The target is a STAS domain-containing protein from Sporomusaceae.

Target sequence: MSILVKSDFEQVHINIGGDVCQEHIEFLKNKMLDHLQYGYRRIVLNLNAVGSCHAHALAMLSYVQYRMLTCDGELIIEDEQGIMEELVQA

Starting nanobody, numbered sequentially along the chain: QVQLVESGGGLVQAGGSLRLSCAASGSISGILLMGWYRQAPGKERELVAAINSVLNIPYYADSVKGRFTISRDNAKNTVYLQMNSLKPEDTAVYYCAAFSLRTNETYWGQGTQVTVSS

Here is the predicted structure of the unmutated complex.
Amino acid sequence: MSILVKSDFEQVHINIGGDVCQEHIEFLKNKMLDHLQYGYRRIVLNLNAVGSCHAHALAMLSYVQYRMLTCDGELIIEDEQGIMEELVQA
Amino acid sequence: QVQLVESGGGLVQAGGSLRLSCAASGSISGILLMGWYRQAPGKERELVAAINSVLNIPYYADSVKGRFTISRDNAKNTVYLQMNSLKPEDTAVYYCAAFSLRTNETYWGQGTQVTVSS
Repeated sequence: MSILVKSDFEQVHINIGGDVCQEHIEFLKNKMLDHLQYGYRRIVLNLNAVGSCHAHALAMLSYVQYRMLTCDGELIIEDEQGIMEELVQA
Repeated sequence: QVQLVESGGGLVQAGGSLRLSCAASGSISGILLMGWYRQAPGKERELVAAINSVLNIPYYADSVKGRFTISRDNAKNTVYLQMNSLKPEDTAVYYCAAFSLRTNETYWGQGTQVTVSS
């Protein structure tokens, strides 16, 4: 799994590549929640370069989305391949 | 392209209970999170409870923990909010919401009024 983080004045872009395995899930969760704690209210998670993703990512993303919503923030998931939607249906 | 239809609102005395239902239809395959918001007159809309569409893991606002229970019937694509020990401050229009991974949009129901008299 590769990760590239870029932030600007009010938002964070997190670009993920390769395979997201079970052991990566806690790290990704904490990375996003740390940015929320720091004060960012918009996180753009780009999954377009991800080859495969562990199903536990869905529970993690739903928790992060819940946390963002409680702070009037937003999590935007860029997934042109539909990897996360396929996991929801599986 | 997601339609949400709410039901179950009404008038109840303090200490009473109500159960809200929200049926989802349309392009529902990408829904990650469903939940309930409420808006009282003169206040901003607030998130009350949400549930993960895959593992049925619930999340609650502190103001309703222990009194409200959210659940989902995945086969019916329906979310329920069981509201117990209702208080006058729970009075609001309750909106069902669904977040879609497919569109990155939140879809809203029409709202259902809940009124708790003292």

Every structure and outcome described here came from a model's prediction, and none from an experiment.

## Round 1: N52R and R102Y

With N52R and R102Y present, predicted binding appeared diminished. The binder's Asn52, in CDR2, had hydrogen-bonded to target Ser62, while Arg102, in CDR3, had formed a salt bridge with target Glu85. Arginine may be too long for the first site, and tyrosine lacks the charge for the second. The variant could not be placed reliably, and the starting design was kept.

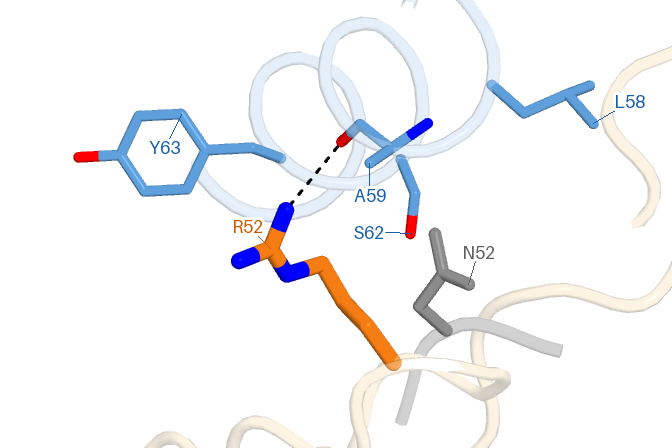
N52R near target Leu58, Ala59, Ser62 and Tyr63, with the old side chain gray, the new one orange and target residues blue. These views use one predicted model apiece and draw its polar contacts as dashes; the description keeps to bonds found in a majority of the models.

## Round 2: S29N, A50W, I57M and Y59F

Together, S29N, A50W, I57M and Y59F probably made binding far looser in the model. In CDR1, Ser29 had hydrogen-bonded to target Glu85 and Gln89. In CDR2, Ala50 and Ile57 had grazed target Tyr66 and Ala59, respectively, and Tyr59 had hydrogen-bonded to target Ser62. Tryptophan's bulk or the missing tyrosine hydroxyl could have mattered, but no dependable pose emerged, and the set was dropped.

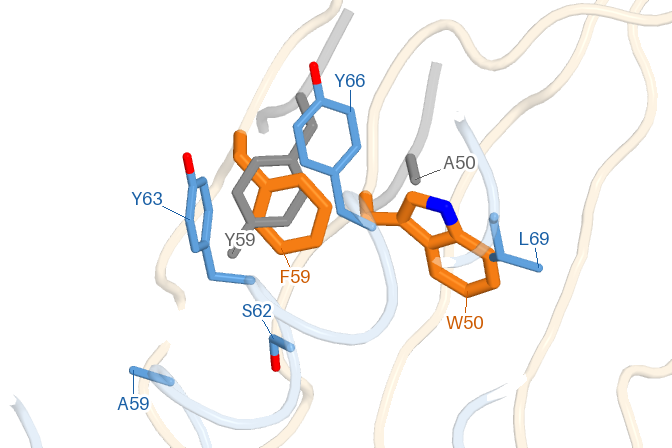
Y59F and A50W beside target Ser62, Tyr63, Tyr66 and Leu69.

## Round 3: F99M

F99M, in CDR3, was predicted to favor binding. Phenylalanine had rested against the target's Gln65, whereas methionine reached Leu69 on the same helix, plausibly a better partner for a nonpolar side chain. Elsewhere, the binder's Leu55 and Ile57 settled against target Ala59, while Val54 left target Leu58 and Ser29 lost its hold on target Glu85 and Gln89. This became the best design so far.

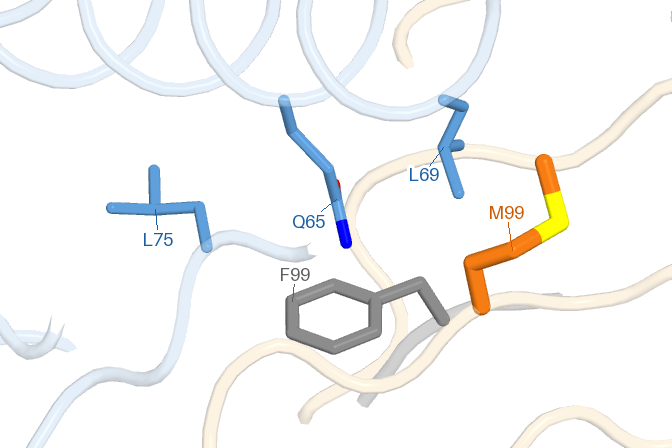
F99M with target Gln65, Leu69 and Leu75.

## Round 4: L55I and S100R

When L55I and S100R were introduced, the modelled complex was much weaker. Leu55 in CDR2 had covered target Leu58 and Ala59, and Ser100 in CDR3 had just brushed target Gln65. Isoleucine branches closer to the backbone and arginine needs far more room than serine, so either might have spoiled the fit. The pose was uncertain, and neither was kept.

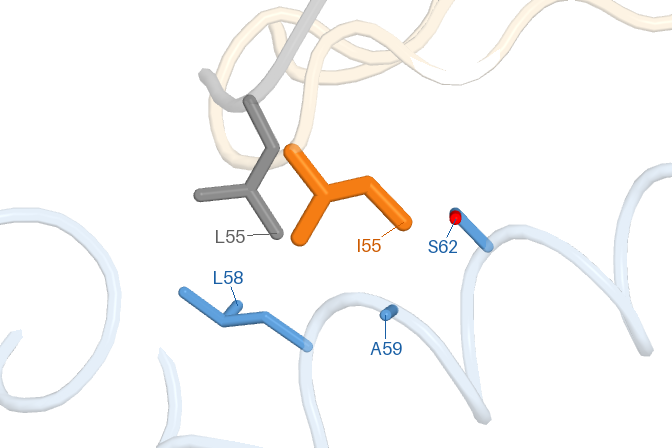
L55I near target Leu58, Ala59 and Ser62, with the variant laid onto the earlier design's pose.

## Round 5: V54S

Predicted affinity fell sharply with V54S. The CDR2 valine had packed against the target's helical Val88, which the smaller, polar serine hardly reached, and the binder's Ile57 also slipped off target Ala59. Lost nonpolar packing probably mattered in this particular background, and the valine stayed.

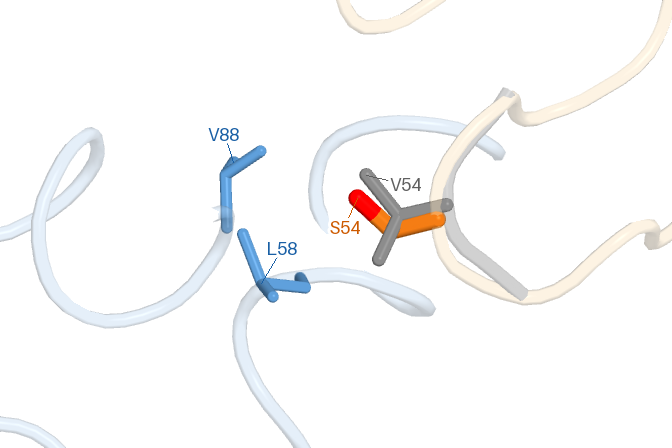
V54S beside target Leu58 and Val88.

## Round 6: Y59D

Swapped into the best design so far, Y59D severely impaired predicted binding. The binder's Tyr59 had lain across target Ser62, Tyr63 and Tyr66, hydrogen-bonding to Ser62 and the backbone of Tyr63. Aspartate would put a charge against that largely aromatic surface, which may be costly. No convincing pose was found, and the substitution was discarded.

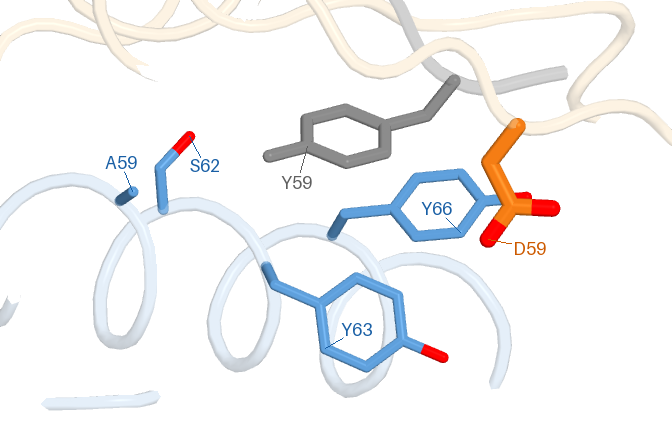
Y59D facing target Ser62, Tyr63 and Tyr66.

## Round 7: L55W and L101H

In the presence of L55W and L101H, computed binding looked greatly reduced. The binder's Leu55 had sat on target Leu58 and Ala59, and its CDR3 Leu101 on Ile77 of a target strand. Rigid rings, one bulky and one polar, may suit these aliphatic surfaces poorly, though there was no trustworthy pose to check. The leucines were retained.

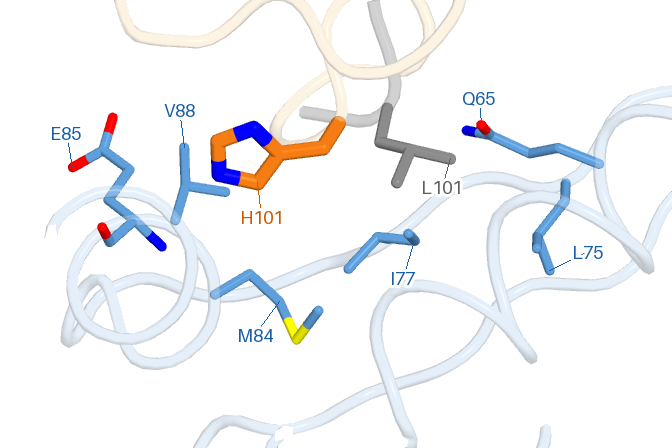
L101H near target Ile77, Met84, Glu85 and Val88.

## Round 8: Y59N

Y59N was flagged as probably far looser in the model than the best design so far. Asparagine is neutral, so the charge invoked in round 6 could not be the whole story. This background seemed to depend on the tyrosine's reach across target Ser62, Tyr63 and Tyr66. The variant had no reliable placement and was set aside.

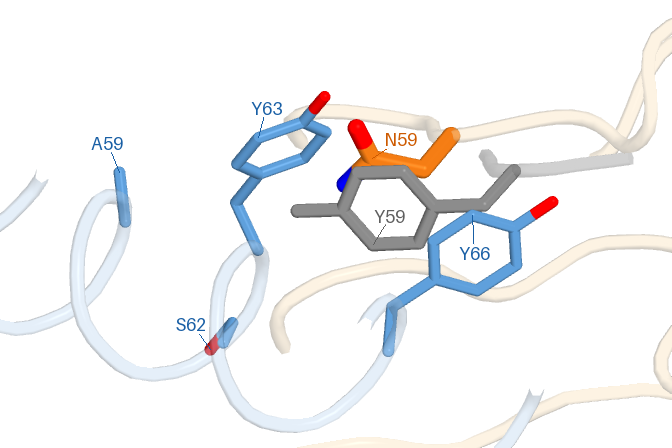
Y59N alongside target Ser62, Tyr63 and Tyr66.

## Round 9: R102Y

R102Y on its own seemed strongly unfavorable to predicted binding. The binder's tyrosine packed against target Glu85 and hydrogen-bonded to its backbone, but the arginine's salt bridge was gone. The new contacts apparently did not make up for it, so Arg102 remained.

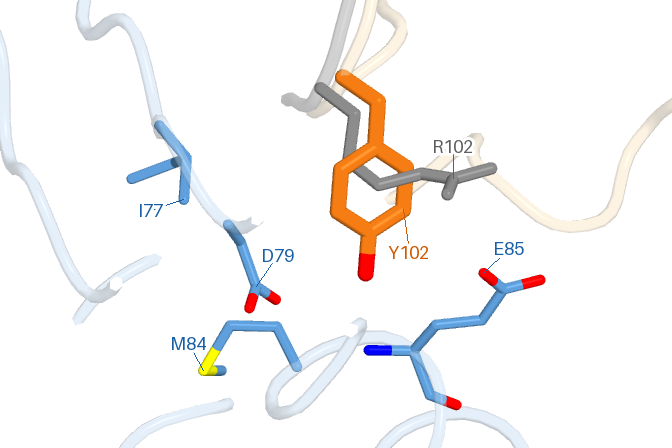
R102Y with target Ile77, Asp79, Met84 and Glu85.

## Round 10: S100F and L101N

Introducing S100F and L101N gave a much weaker predicted complex. In CDR3, a large ring replaced the serine that had skimmed target Gln65, and a polar amide replaced the leucine on target Ile77. Crowding and lost hydrophobic contact are both plausible, but the pose was unresolved and the pair was not carried forward.

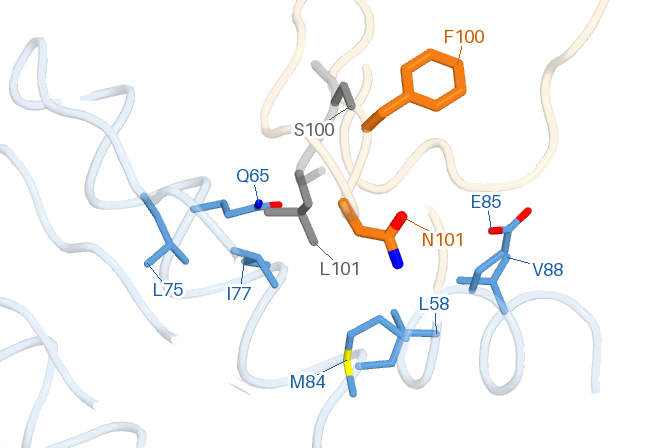
L101N and S100F near target Gln65, Ile77, Met84 and Val88.

## Round 11: L55D

With L55D, expected affinity went down. The binder's leucine had packed against target Leu58 and Ala59, but aspartate kept only a glancing contact with Ala59, as one might expect of a charge on a nonpolar patch. Binder Val54 shifted from target Val88 to Leu58, while Leu32 and Ile57 lost their packing on target Leu61 and Ala59, respectively. Leu55 was kept.

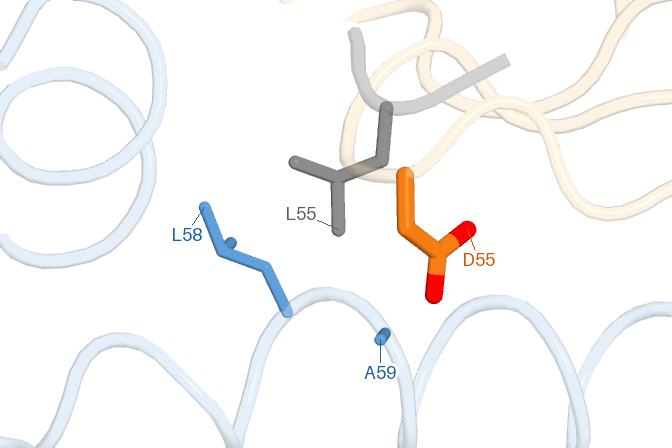
L55D next to target Leu58 and Ala59.

## Round 12: S53V, Y59N, R102L and T103G

The combination of S53V, Y59N, R102L and T103G greatly boosted predicted binding and became the best design so far. In CDR3, Leu102 gave up the salt bridge to target Glu85, packed against target Ile77 and Met84, and made a backbone-to-backbone hydrogen bond with Ile77. Gly103 lay lightly along target Gln65 and the Glu74 to Ile76 strand, where threonine had made no steady contact. Binder Leu101 moved from target Ile77 to Glu85.

In CDR2, position 53 had no stable target contact before or after. Asn59 still packed against target Tyr63 and Tyr66, without the tyrosine's hydrogen bonds, and Ala50 and Val54 gained packing on target Tyr66 and Leu58, respectively. Glycine's flexibility may have let CDR3 dock on the strand, but no substitution can be credited individually. Y59N had been very damaging alone, so its surroundings evidently mattered.

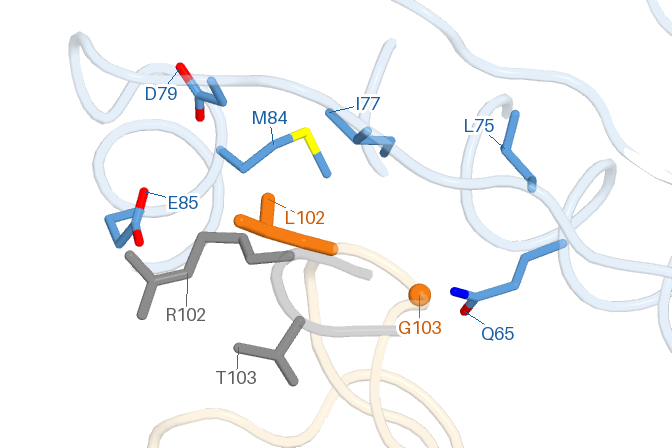
R102L and T103G with target Gln65, Leu75, Ile77, Met84 and Glu85.

## Round 13: I57V

With I57V in place, modelled binding appeared greatly diminished. The CDR2 isoleucine had only grazed target Ala59, and the shorter valine made no lasting contact. So small a change in contacts does not explain so large a loss. Ile57 stayed.

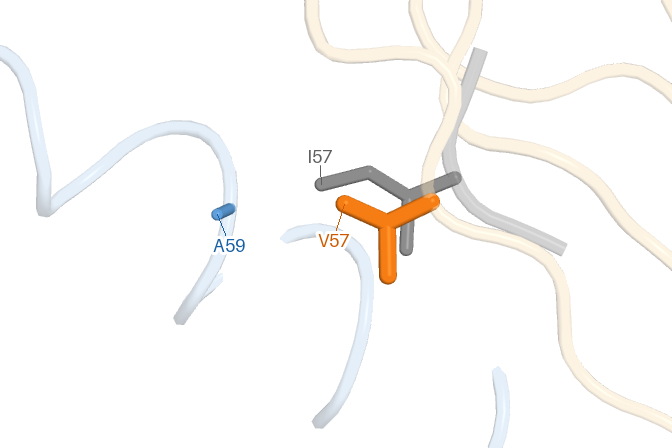
I57V near target Ala59.

## Round 14: L33F, S100T, L101F and L102V

L33F, S100T, L101F and L102V were together predicted to bind far more loosely. Leu33 in CDR1 had packed against target Gln65 and Tyr66, and the backbone of Ser100 had hydrogen-bonded to Gln65. Binder Leu101 had covered target Met84, Glu85 and Val88, with Leu102 on Ile77 and Met84. The leucines all gave way to other nonpolar residues, hinting that shape matters as well as hydrophobicity. No firm pose identified a culprit, and the set was rejected.

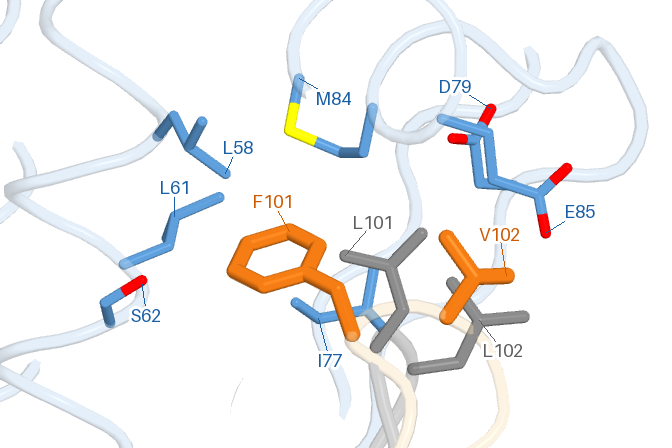
L101F and L102V near target Ile77, Asp79, Met84 and Glu85.

## Round 15: V54S and M99I

V54S and M99I, placed together in the best design so far, seemed favorable to predicted binding and were carried forward. The binder's Ile99 kept methionine's contact with target Leu69 and added Gln65, against which binder Leu32 now packed too. Ser54 only brushed target Leu58 and Val88, where valine had packed. Since V54S alone had hurt in round 5, isoleucine is the likelier source of the gain, but it was never isolated and the background had changed.

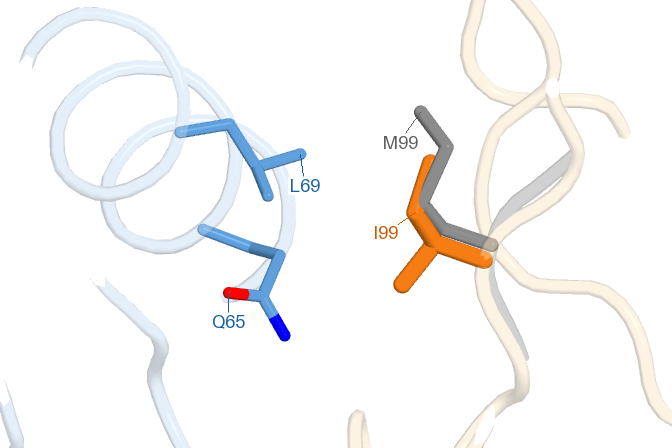
M99I beside target Gln65 and Leu69.

## Round 16: S54D, I57R, L101S and L102A

When S54D, I57R, L101S and L102A went in, the computed complex was far weaker. The CDR2 substitutions brought charges to positions skirting target Leu58, Val88 and Ala59. Those in CDR3 shortened the leucines that had covered target Ile77, Asp79, Met84 and Glu85. Either change could plausibly undermine a mostly nonpolar interface. The pose was not dependable, and none was kept.

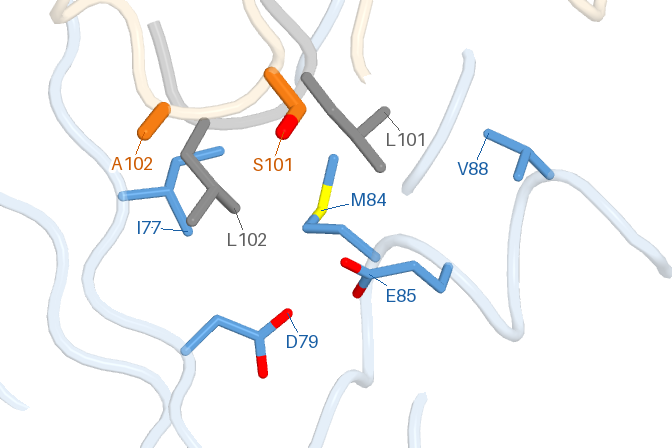
L102A and L101S near target Ile77, Asp79, Met84 and Glu85, with the variant laid onto the earlier design's pose.

## Round 17: S54V and G103I

Predicted affinity dropped steeply with S54V and G103I. The first restored a valine that earlier designs had accommodated near target Leu58 and Val88. Suspicion therefore falls on the second, which added a branched side chain where the binder's glycine ran close to target Gln65 and the strand. Without a reliable pose this remains an inference, and the pair was dropped.

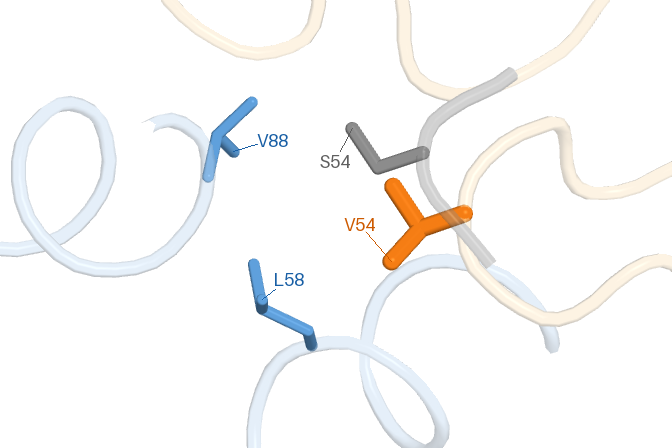
S54V with target Leu58 and Val88.

## Round 18: N59L

Swapping in N59L badly impaired predicted binding. The binder's asparagine had packed against target Tyr63 and Tyr66, and leucine, though similar in size, gave no credible pose. The flat, polar amide may suit these rings better in this background, but the contacts do not settle it. Asn59 was retained.

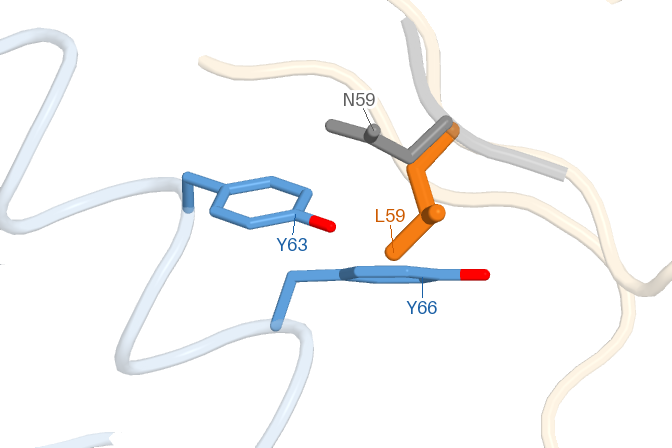
N59L beside target Tyr63 and Tyr66, with the variant laid onto the earlier design's pose.

## Round 19: N52T and N59D

With N52T and N59D, predicted binding appeared much reduced. The shorter threonine might not reproduce binder Asn52's hydrogen bond to target Ser62, and aspartate again placed a charge by target Tyr63 and Tyr66. The variant could not be positioned with any certainty and was discarded.

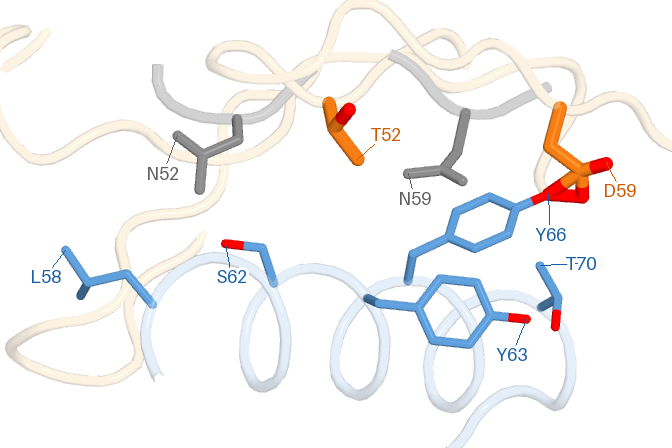
N59D and N52T near target Ser62, Tyr63 and Tyr66.

## What the target wants

The best design overall came from round 15, carrying S53V, V54S, Y59N, F99I, R102L and T103G. It was predicted to bind far better than the starting nanobody, with a confidently modelled interface.

Final sequence: QVQLVESGGGLVQAGGSLRLSCAASGSISGILLMGWYRQAPGKERELVAAINVSLNIPNYADSVKGRFTISRDNAKNTVYLQMNSLKPEDTAVYYCAAISLLGNETYWGQGTQVTVSS

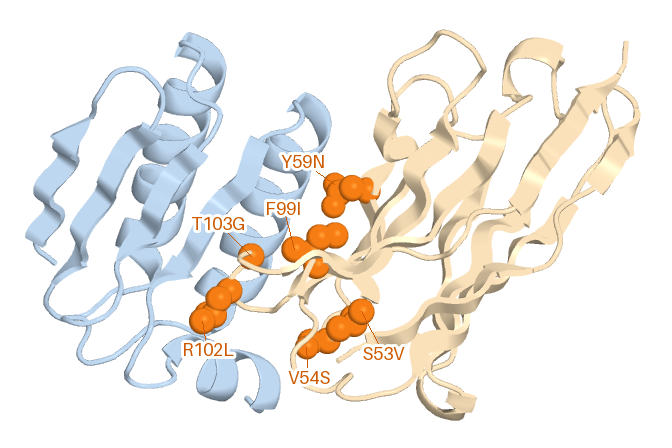
The final complex, with the target pale blue, the binder pale orange and the side chains that differ from the start as orange spheres.

The predictions favor a mostly nonpolar grip on the target's Leu58 to Leu69 helix. On the binder, that means leucine at 55 against target Leu58 and Ala59, and isoleucine or methionine at 99 against Leu69. Binder Leu32, Leu33, Leu47 and Ala50 fill in along the helix, while Asn52 and the backbone of Tyr60 hydrogen-bond to target Ser62 and Tyr66, respectively. Position 59, facing target Tyr63 and Tyr66, depended on context, with tyrosine preferred early and asparagine serving in the remodelled design.

The other anchor is CDR3, where the predictions favor Leu101 against target Met84 and Glu85, and Leu102 against Ile77 and Met84 with a backbone hydrogen bond to the strand. Glycine at 103 probably leaves room for this arrangement, in which the original salt bridge was dispensable.

The predictions argue against aspartate at binder positions 55 and 59, leucine at 59, tyrosine at 102 and shortening Ile57. Less certainly, since these came only in combinations, they disfavor bulk at 100 or 103 and polar or aromatic replacements for Leu101.